# Side-chain changes in a minibinder against NapF

The site on the ferredoxin-type protein NapF posed a mixed chemical problem. It consisted largely of loops, where nonpolar side chains lay among charged residues and exposed backbone groups. A binder had to cover such a surface while making up for the water displaced from its polar atoms.

Target sequence: MVLSRRAFFTGQRNAVTGAIALPWWRHQAGCDGCGHCVTACETQIVQLRAGAFPQLDFQRGECTFCAACVDACPQPLFHPREQRPWQQRIRISHHCLSFQGVDCRSCQESCAQQAIVFRLTAHGIAQPETTPQHCTGCGACIAPCPVSATGLHHEPE

Starting binder, 85 residues: QGFERLREIFRRLFSPREDYRIIELLAIDEERDIYLLAFSRRRGGRIRYFIFLLVDDKAKLLVLTILSEEELREARRRIVERYAQ

Predicted complex (target, then binder):
């Protein structure tokens, strides 16, 4: 118990708020910055900055959950790949153009999981509704959004 | 007047703090109030392209995973052909 409280106050002194860790990442100390996960990522979305854990940049692409980053890491920094990769799910903010009267389907068209559905409103412009249960958190819908209204949110159990 | 209205809508919807760049404004059919605005956004060293279409005061954003100027020109050509007839 005391060690758990200490873990909240130690470790990643340069962690960036809102940073998206790799799938299956254990969030523990031990990364030596070797960069094997960066090289292994087929969609080239893994980035590693000094003093930080490896992070995802969804502006470069999506996560395919191939686990190449897990297989490339020489340290025990990942949960088993049989577990869920993460609890990240899609959230769409009020900045979405459809809430401003603009017909836009970019996120729906990018989502292979059908986690985003658009429904007509009384004003004739369809607006997004999410089905988080379908969402894998892959980030495919993030870069295509022109106003950055799509993002990932940690859904607690 | 259509171009100015399109610029006003663009300015309202797309924050000047983001790296947006208007590439082209085109009147596809002035009689039917059909206008096109092509623009880009640079973020994280990456450029994405977007086509904003205004039809009878109704705005539509078309995003078809446009990652190059060649893809933008092809998408623009298809849209112009669809609405010019």
């Amino acid at each position: 118990m005391v060690l758990s409280r200490r873990a909240f106050f130690t470790g990643q002194r340069n962690a960036v708020t809102g940073a998206i860790a790799l799938p299956w990442w254990r969030h523990q100390a031990g990364c030596d910055g070797c960069g094997h996960c960066v090289t292994a990522c087929e969609t080239q979305i893994v980035q590693l900055r000094a003093g930080a854990f490896p992070q995802l940049d969804f502006q470069r692409g999506e996560c395919t959950f191939c686990a190449a980053c897990v297989d490339a890491c020489p340290q025990p920094l990942f949960h088993p790949r049989e577990q869920r990769p993460w609890q990240q799910r899609i959230r769409i903010s009020h900045h979405c153009l459809s809430f401003q009267g603009v017909d836009c389907r970019s996120c729906q068209e990018s989502c292979a999981q059908q986690a985003i559905v658009f429904r007509l409103t009384a004003h004739g412009i369809a607006q997004p509704e999410t089905t988080p249960q379908h969402c894998t958190g892959c980030g495919a819908c993030i870069a295509p959004c022109p106003v950055s209204a799509t993002g990932l949110h940690h859904e607690p159990e | 007047q259509g171009f100015e209205r399109l610029r006003e809508i663009f300015r309202r919807l797309f924050s000047p703090r983001e790296d947006y760049r208007i590439i082209e404004l085109l009147a596809i059919d002035e009689e039917r109030d059909i206008y096109l605005l092509a623009f880009s956004r640079r973020r994280g060293g990456r450029i994405r392209y977007f086509i904003f279409l205004l039809v009878d005061d109704k705005a539509k954003l078309l995003v078809l995973t446009i990652l190059s100027e060649e893809e933008l020109r092809e998408a623009r050509r298809r849209i112009v052909e669809r609405y010019a007839q």

All structures and binding outcomes were computed rather than measured. Each variant was built on the best design so far, called the baseline, and compared with it. Residues belong to the binder unless marked as the target's.

## 1. K58R and A59P

In strand 4, K58 had no steady target contact, while A59 rested on target V102 and formed a backbone hydrogen bond with target D103. The changes were expected to raise affinity, and both entered the baseline.

P59 kept the alanine's contacts, R58 remained unengaged, and V63 gained packing against target R105 and E109. Proline may have stiffened the backbone in a suitable shape, although its effect was not isolated.

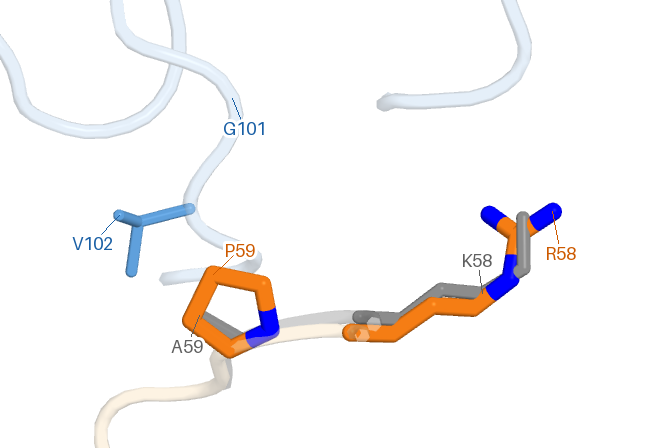
A59P and K58R, with old side chains in gray, new ones in orange and target G101 and V102 in blue. In every panel, a dashed line is a polar contact in that particular model; the discussion ignores those that don't recur across predictions.

## 2. F39H and F50L

F39 in strand 2 grazed target P146, and F50 in strand 3 lay against it. With these changes, predicted binding came out far weaker than for the baseline.

H39 made no steady contact, L50 scarcely reached the proline, and R48 lost its packing against target P144. Aromatic faces stack well on proline rings, so poorer coverage of this loop was a plausible cause.

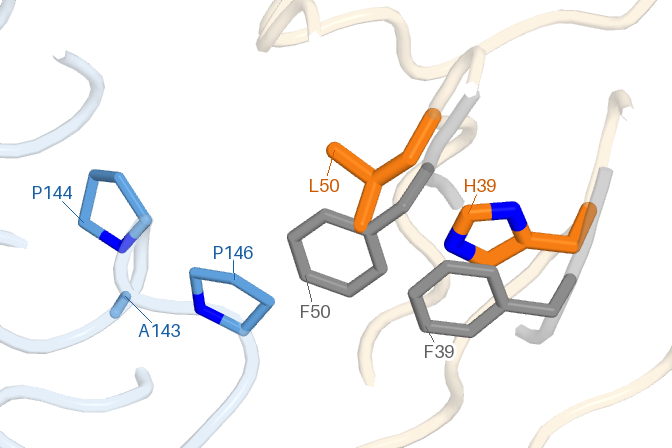
F50L and F39H with target A143, P144 and P146.

## 3. R48K and P59G

R48 in strand 3 touched target A143 and P144 and hydrogen-bonded to the former's backbone; P59 met target V102 and D103. Once changed, the binder was predicted to grip far more loosely than the baseline.

No reliable bound arrangement emerged. Lysine's more limited hydrogen bonding, glycine's flexibility, or both may have been responsible.

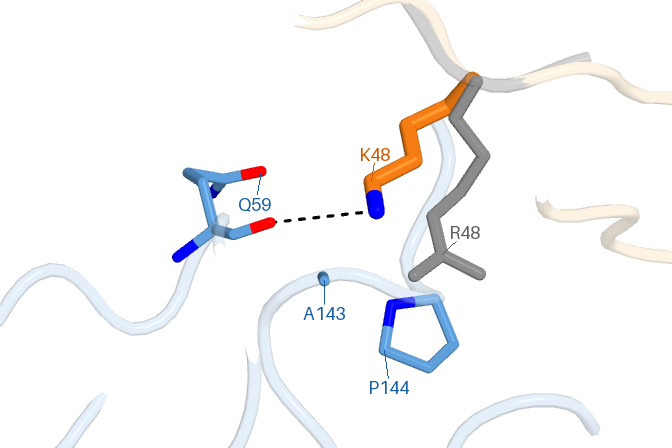
R48K with target Q59, A143 and P144.

## 4. F39N and P59N

F39 brushed target P146, while P59 sat against target V102 and paired with the backbone of target D103. The changes were predicted to reduce affinity greatly.

The binder could not be placed with confidence. Polar asparagines were probably poor replacements beside these nonpolar side chains.

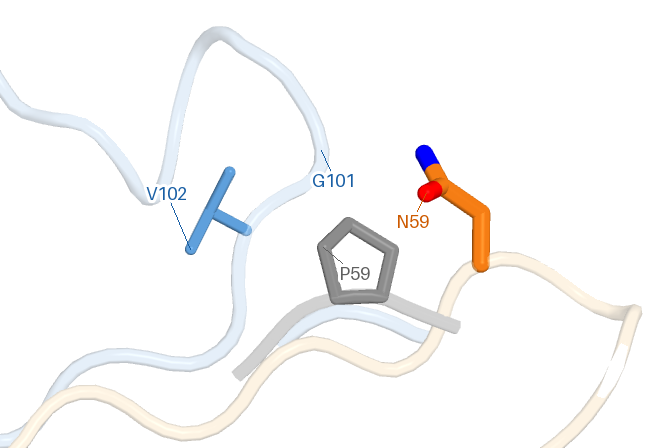
P59N, with the variant laid onto the earlier pose, beside target G101 and V102.

## 5. F14I and K60R

F14 in helix 1 covered target L97, P146 and V147, and K60 in strand 4 leaned on target D103. The pair was predicted to be detrimental to binding, and the baseline stood.

I14 reached only target L97, R60 kept the lysine's contact, and E18 gained a hydrogen bond to target S148. Reduced nonpolar coverage may have mattered, but the changes could not be judged separately.

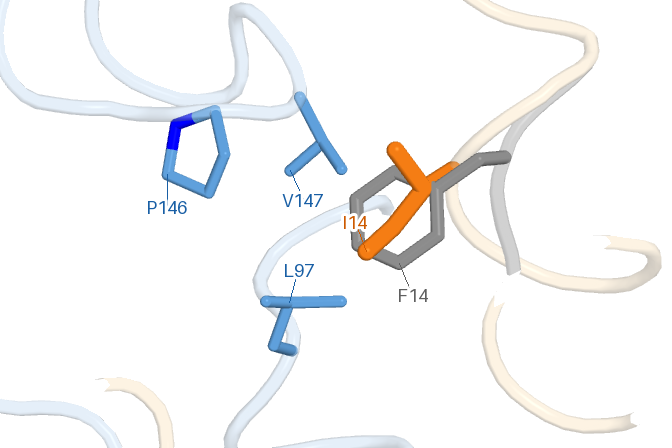
F14I with target L97, P146 and V147.

## 6. F50D and P59H

F50 covered target P146, and P59 engaged target V102 and D103. In the predictions, the binder bearing these changes fell far short of the baseline.

Its position on the target was uncertain. Burying a carboxylate against proline would probably be costly, and histidine also removed the backbone restraint at position 59.

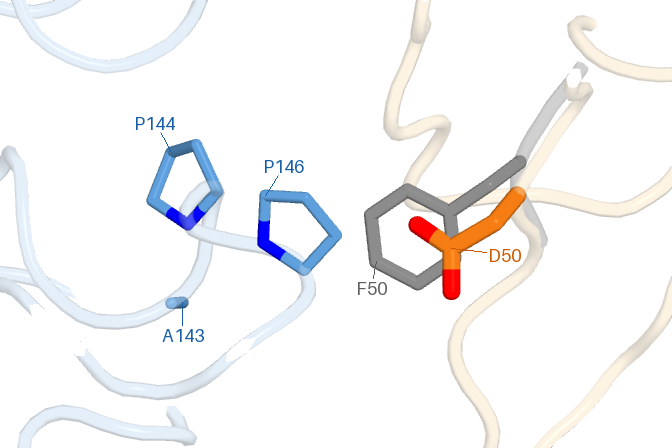
F50D with target A143, P144 and P146.

## 7. F50K and V63L

F50 rested on target P146, and the loop residue V63 touched target R105, S106 and E109. The changes were expected to lower affinity sharply.

No dependable complex was obtained. Together with variant 6, this suggested that neither charge suited position 50, although both variants carried a second change.

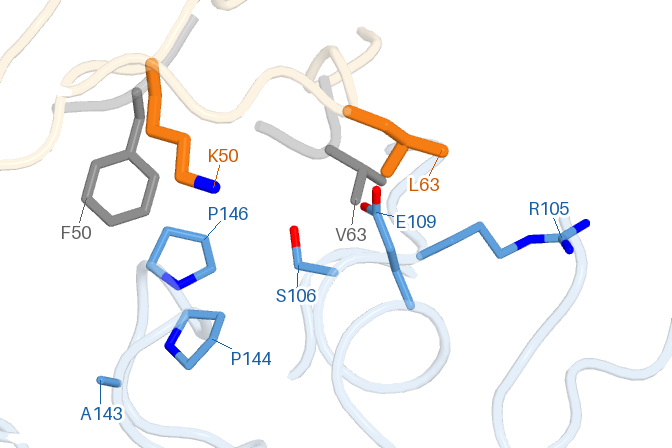
V63L and F50K with target R105, S106, E109, A143, P144 and P146.

## 8. F14I and F52M

F14 contacted target L97, P146 and V147, while F52 in strand 3 lay against target V102. Computed binding came out stronger than for the baseline, and both changes were kept.

I14 only skimmed target L97 and V147, M52 stayed on target V102, and Y20 and F39 gained packing against target P146. Because F14I also appeared in variant 5, the difference lay in its partner change. Flexible methionine may have let the sheet settle more closely.

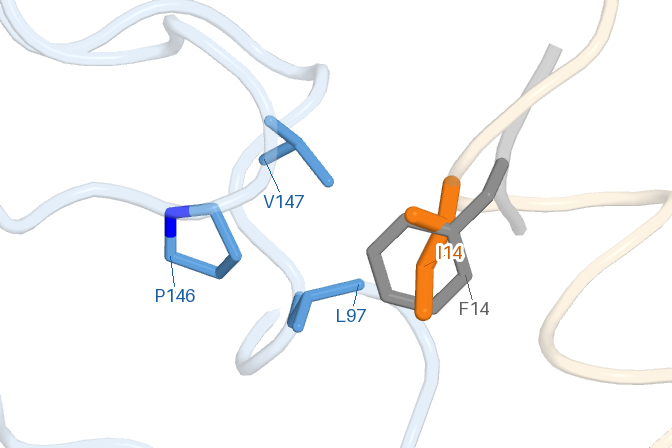
F14I with target L97, P146 and V147.

## 9. I14V and K60A

I14 lightly touched target L97 and V147, and K60 lay along target D103. With both replaced, the modelled grip was much looser than the baseline's.

V14 grazed only target V147, while A60 still touched target D103. These small shifts did not explain so large a loss, though removing a positive charge beside the aspartate may have contributed.

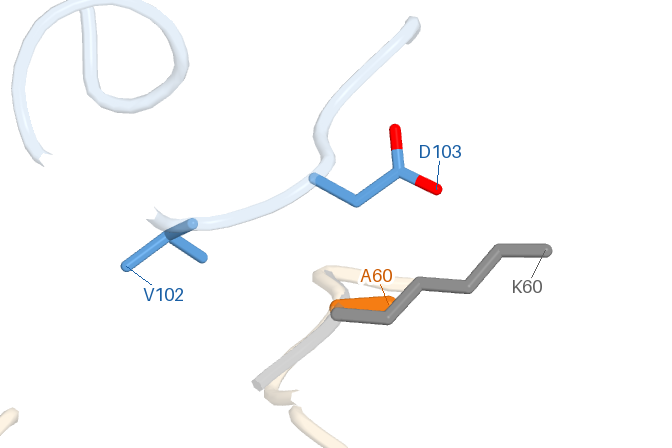
K60A with target V102 and D103.

## 10. R12L and Y20S

R12 in helix 1 had no steady contact, whereas Y20 in strand 1 touched target P146 and hydrogen-bonded to its backbone. The changes were predicted to enhance affinity and were carried forward.

Neither new residue engaged the target steadily, but E18 gained packing against target V147 and a hydrogen bond to the backbone of target S148. Removing the bulky tyrosine possibly let the binder's loop approach.

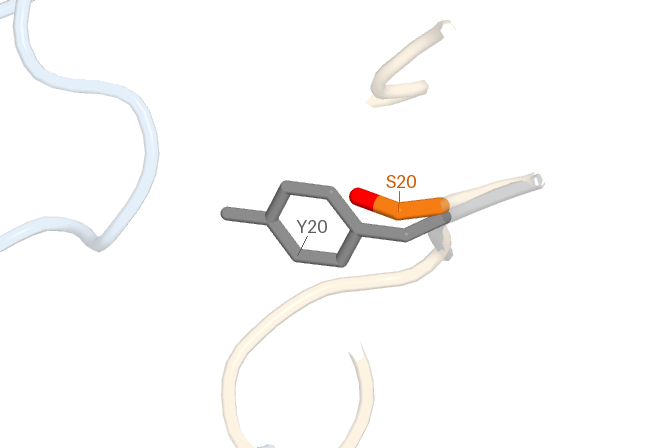
Y20S, with the old binder laid onto the new pose and no target residue near enough to draw.

## 11. R43V and F50Y

R43 in strand 2 hydrogen-bonded to target Q59, S148 and the C145 backbone; F50 covered target C145 and P146. The pair was likely neutral for predicted binding and was not adopted.

V43 retained only packing against target Q59. Y50 stayed on target P146 and bonded to the backbone of target P144, while R41 exchanged its bond to target Q59 for one to target S148. The new bonds may have offset those lost.

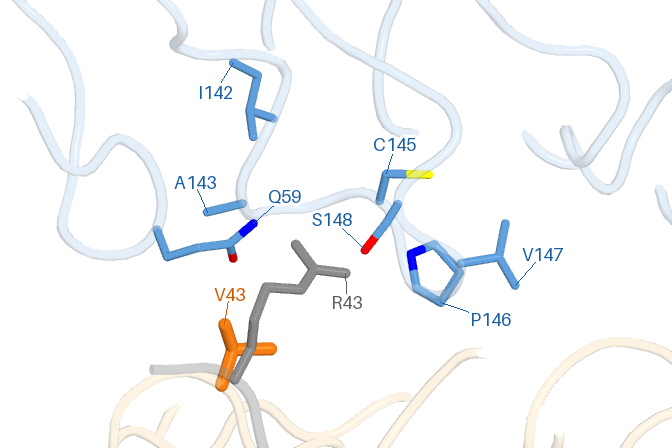
R43V with target Q59, C145, P146, S148 and neighbouring residues.

## 12. R17Q and L61I

R17 in helix 1 touched and hydrogen-bonded to target H95. L61 in strand 4 contacted target C104 and P146 and paired with the backbone of target D103. The variant performed like the baseline in the predictions and was set aside.

Q17 kept the arginine's contacts and reached target V147. I61 kept the backbone bond but traded target P146 for L97, and M52 left target V102. Preserved hydrogen bonds and redistributed packing probably accounted for the tie.

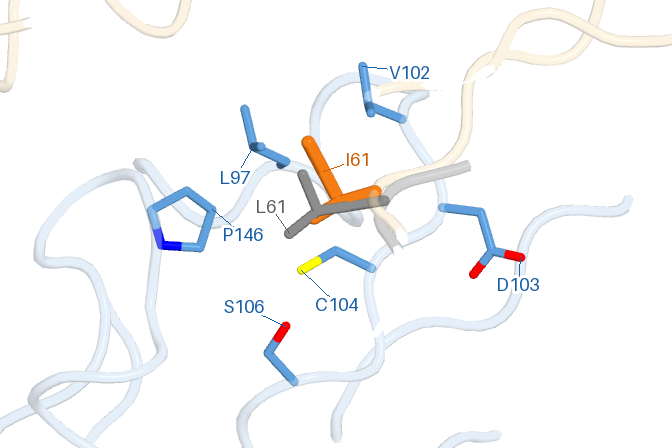
L61I with target L97, V102, D103, C104, S106 and P146.

## 13. E18S and P59A

The loop residue E18 lay against target P146 and V147 and bonded to the side chain and backbone of target S148. P59 met target V102 and D103. The changes were expected to lower affinity substantially.

A59 kept the proline's contacts, but S18 disengaged and R41 rearranged its hydrogen bonds. Serine was probably too short to replace glutamate, and lost proline rigidity may have added to the cost.

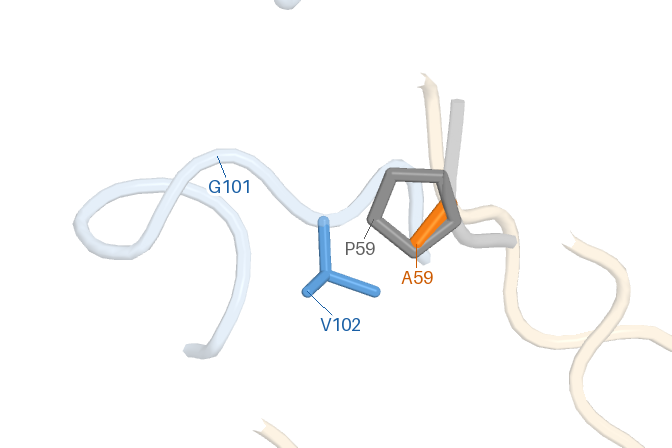
P59A with target G101 and V102.

## 14. I14A and R17Q

I14 just reached target V147, and R17 engaged target H95. Predicted binding came out far weaker than for the baseline.

Neither new residue held a steady contact, L13 left target Q100, and E18 lost part of its hold on target V147 and S148. Since R17Q was tolerated in variant 12, alanine was the likelier cause, perhaps because bulk at position 14 helped seat the helix.

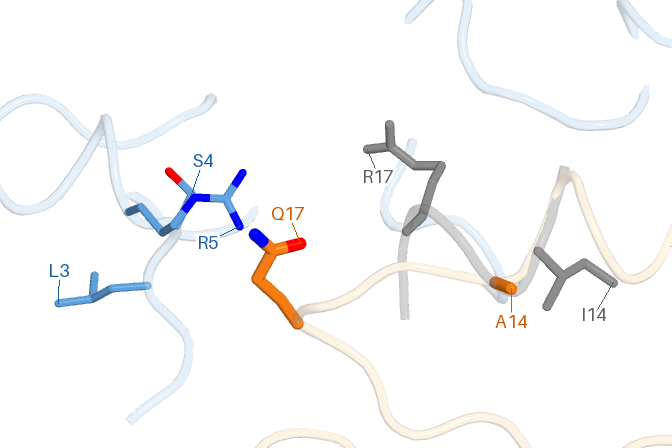
R17Q and I14A, with the old binder laid onto the new pose, beside target L3, S4 and R5.

## 15. I9P and L13F

In helix 1, I9 rested on target V102 and L13 on target L97 and Q100. After these changes, the binder was predicted to hold the target far more loosely than the baseline.

No trustworthy placement was found. Proline may have disrupted the helix, and phenylalanine may have crowded the interface.

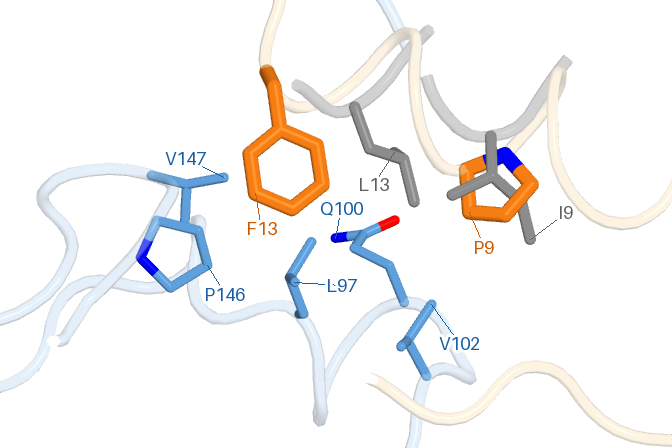
L13F and I9P, with the variant laid onto the earlier pose, beside target L97, Q100, V102, P146 and V147.

## The best design and the target's preferences

Variant 10 was the best design, carrying R12L, F14I, Y20S, F52M, K58R and A59P. It was predicted to bind far better than the starting binder, with a confidently modelled interface.

Final sequence: QGFERLREIFRLLISPREDSRIIELLAIDEERDIYLLAFSRRRGGRIRYFIMLLVDDRPKLLVLTILSEEELREARRRIVERYAQ

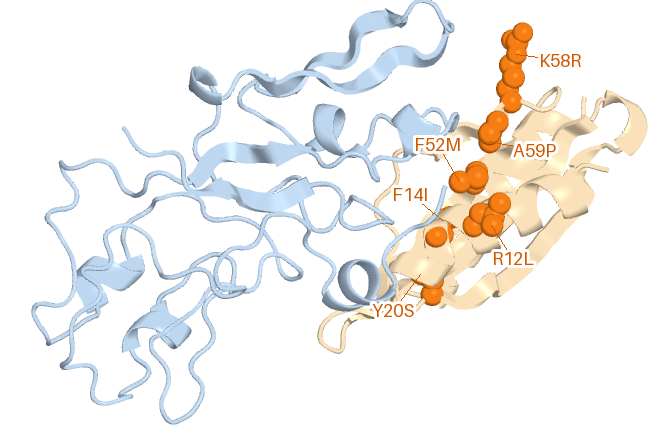
The final complex, with the target in pale blue, the binder in pale orange and side chains that differ from the start as orange spheres.

Because changes came in pairs, preferences at single positions remained inferences. Around target P146, the predictions favored F39 and an aromatic ring at position 50, either phenylalanine or tyrosine. They favored long polar side chains along the rest of that loop: E18 at target S148, R41 at the backbone of target A143 and C145, and R48 against target A143 and P144.

Around target L97 and V102, they favored nonpolar I9, L13 and M52, with at least isoleucine's bulk at nearby position 14. Strand 4 did best with proline at 59 and leucine or isoleucine at 61, both bonded to the backbone of target D103, and lysine between them. Positions 17, 20 and 43 appeared more permissive. The predictions argued against charged or nonaromatic residues at 50, polar replacements at 39, shortened side chains at 14, 18 or 60, losing P59, and placing proline inside helix 1.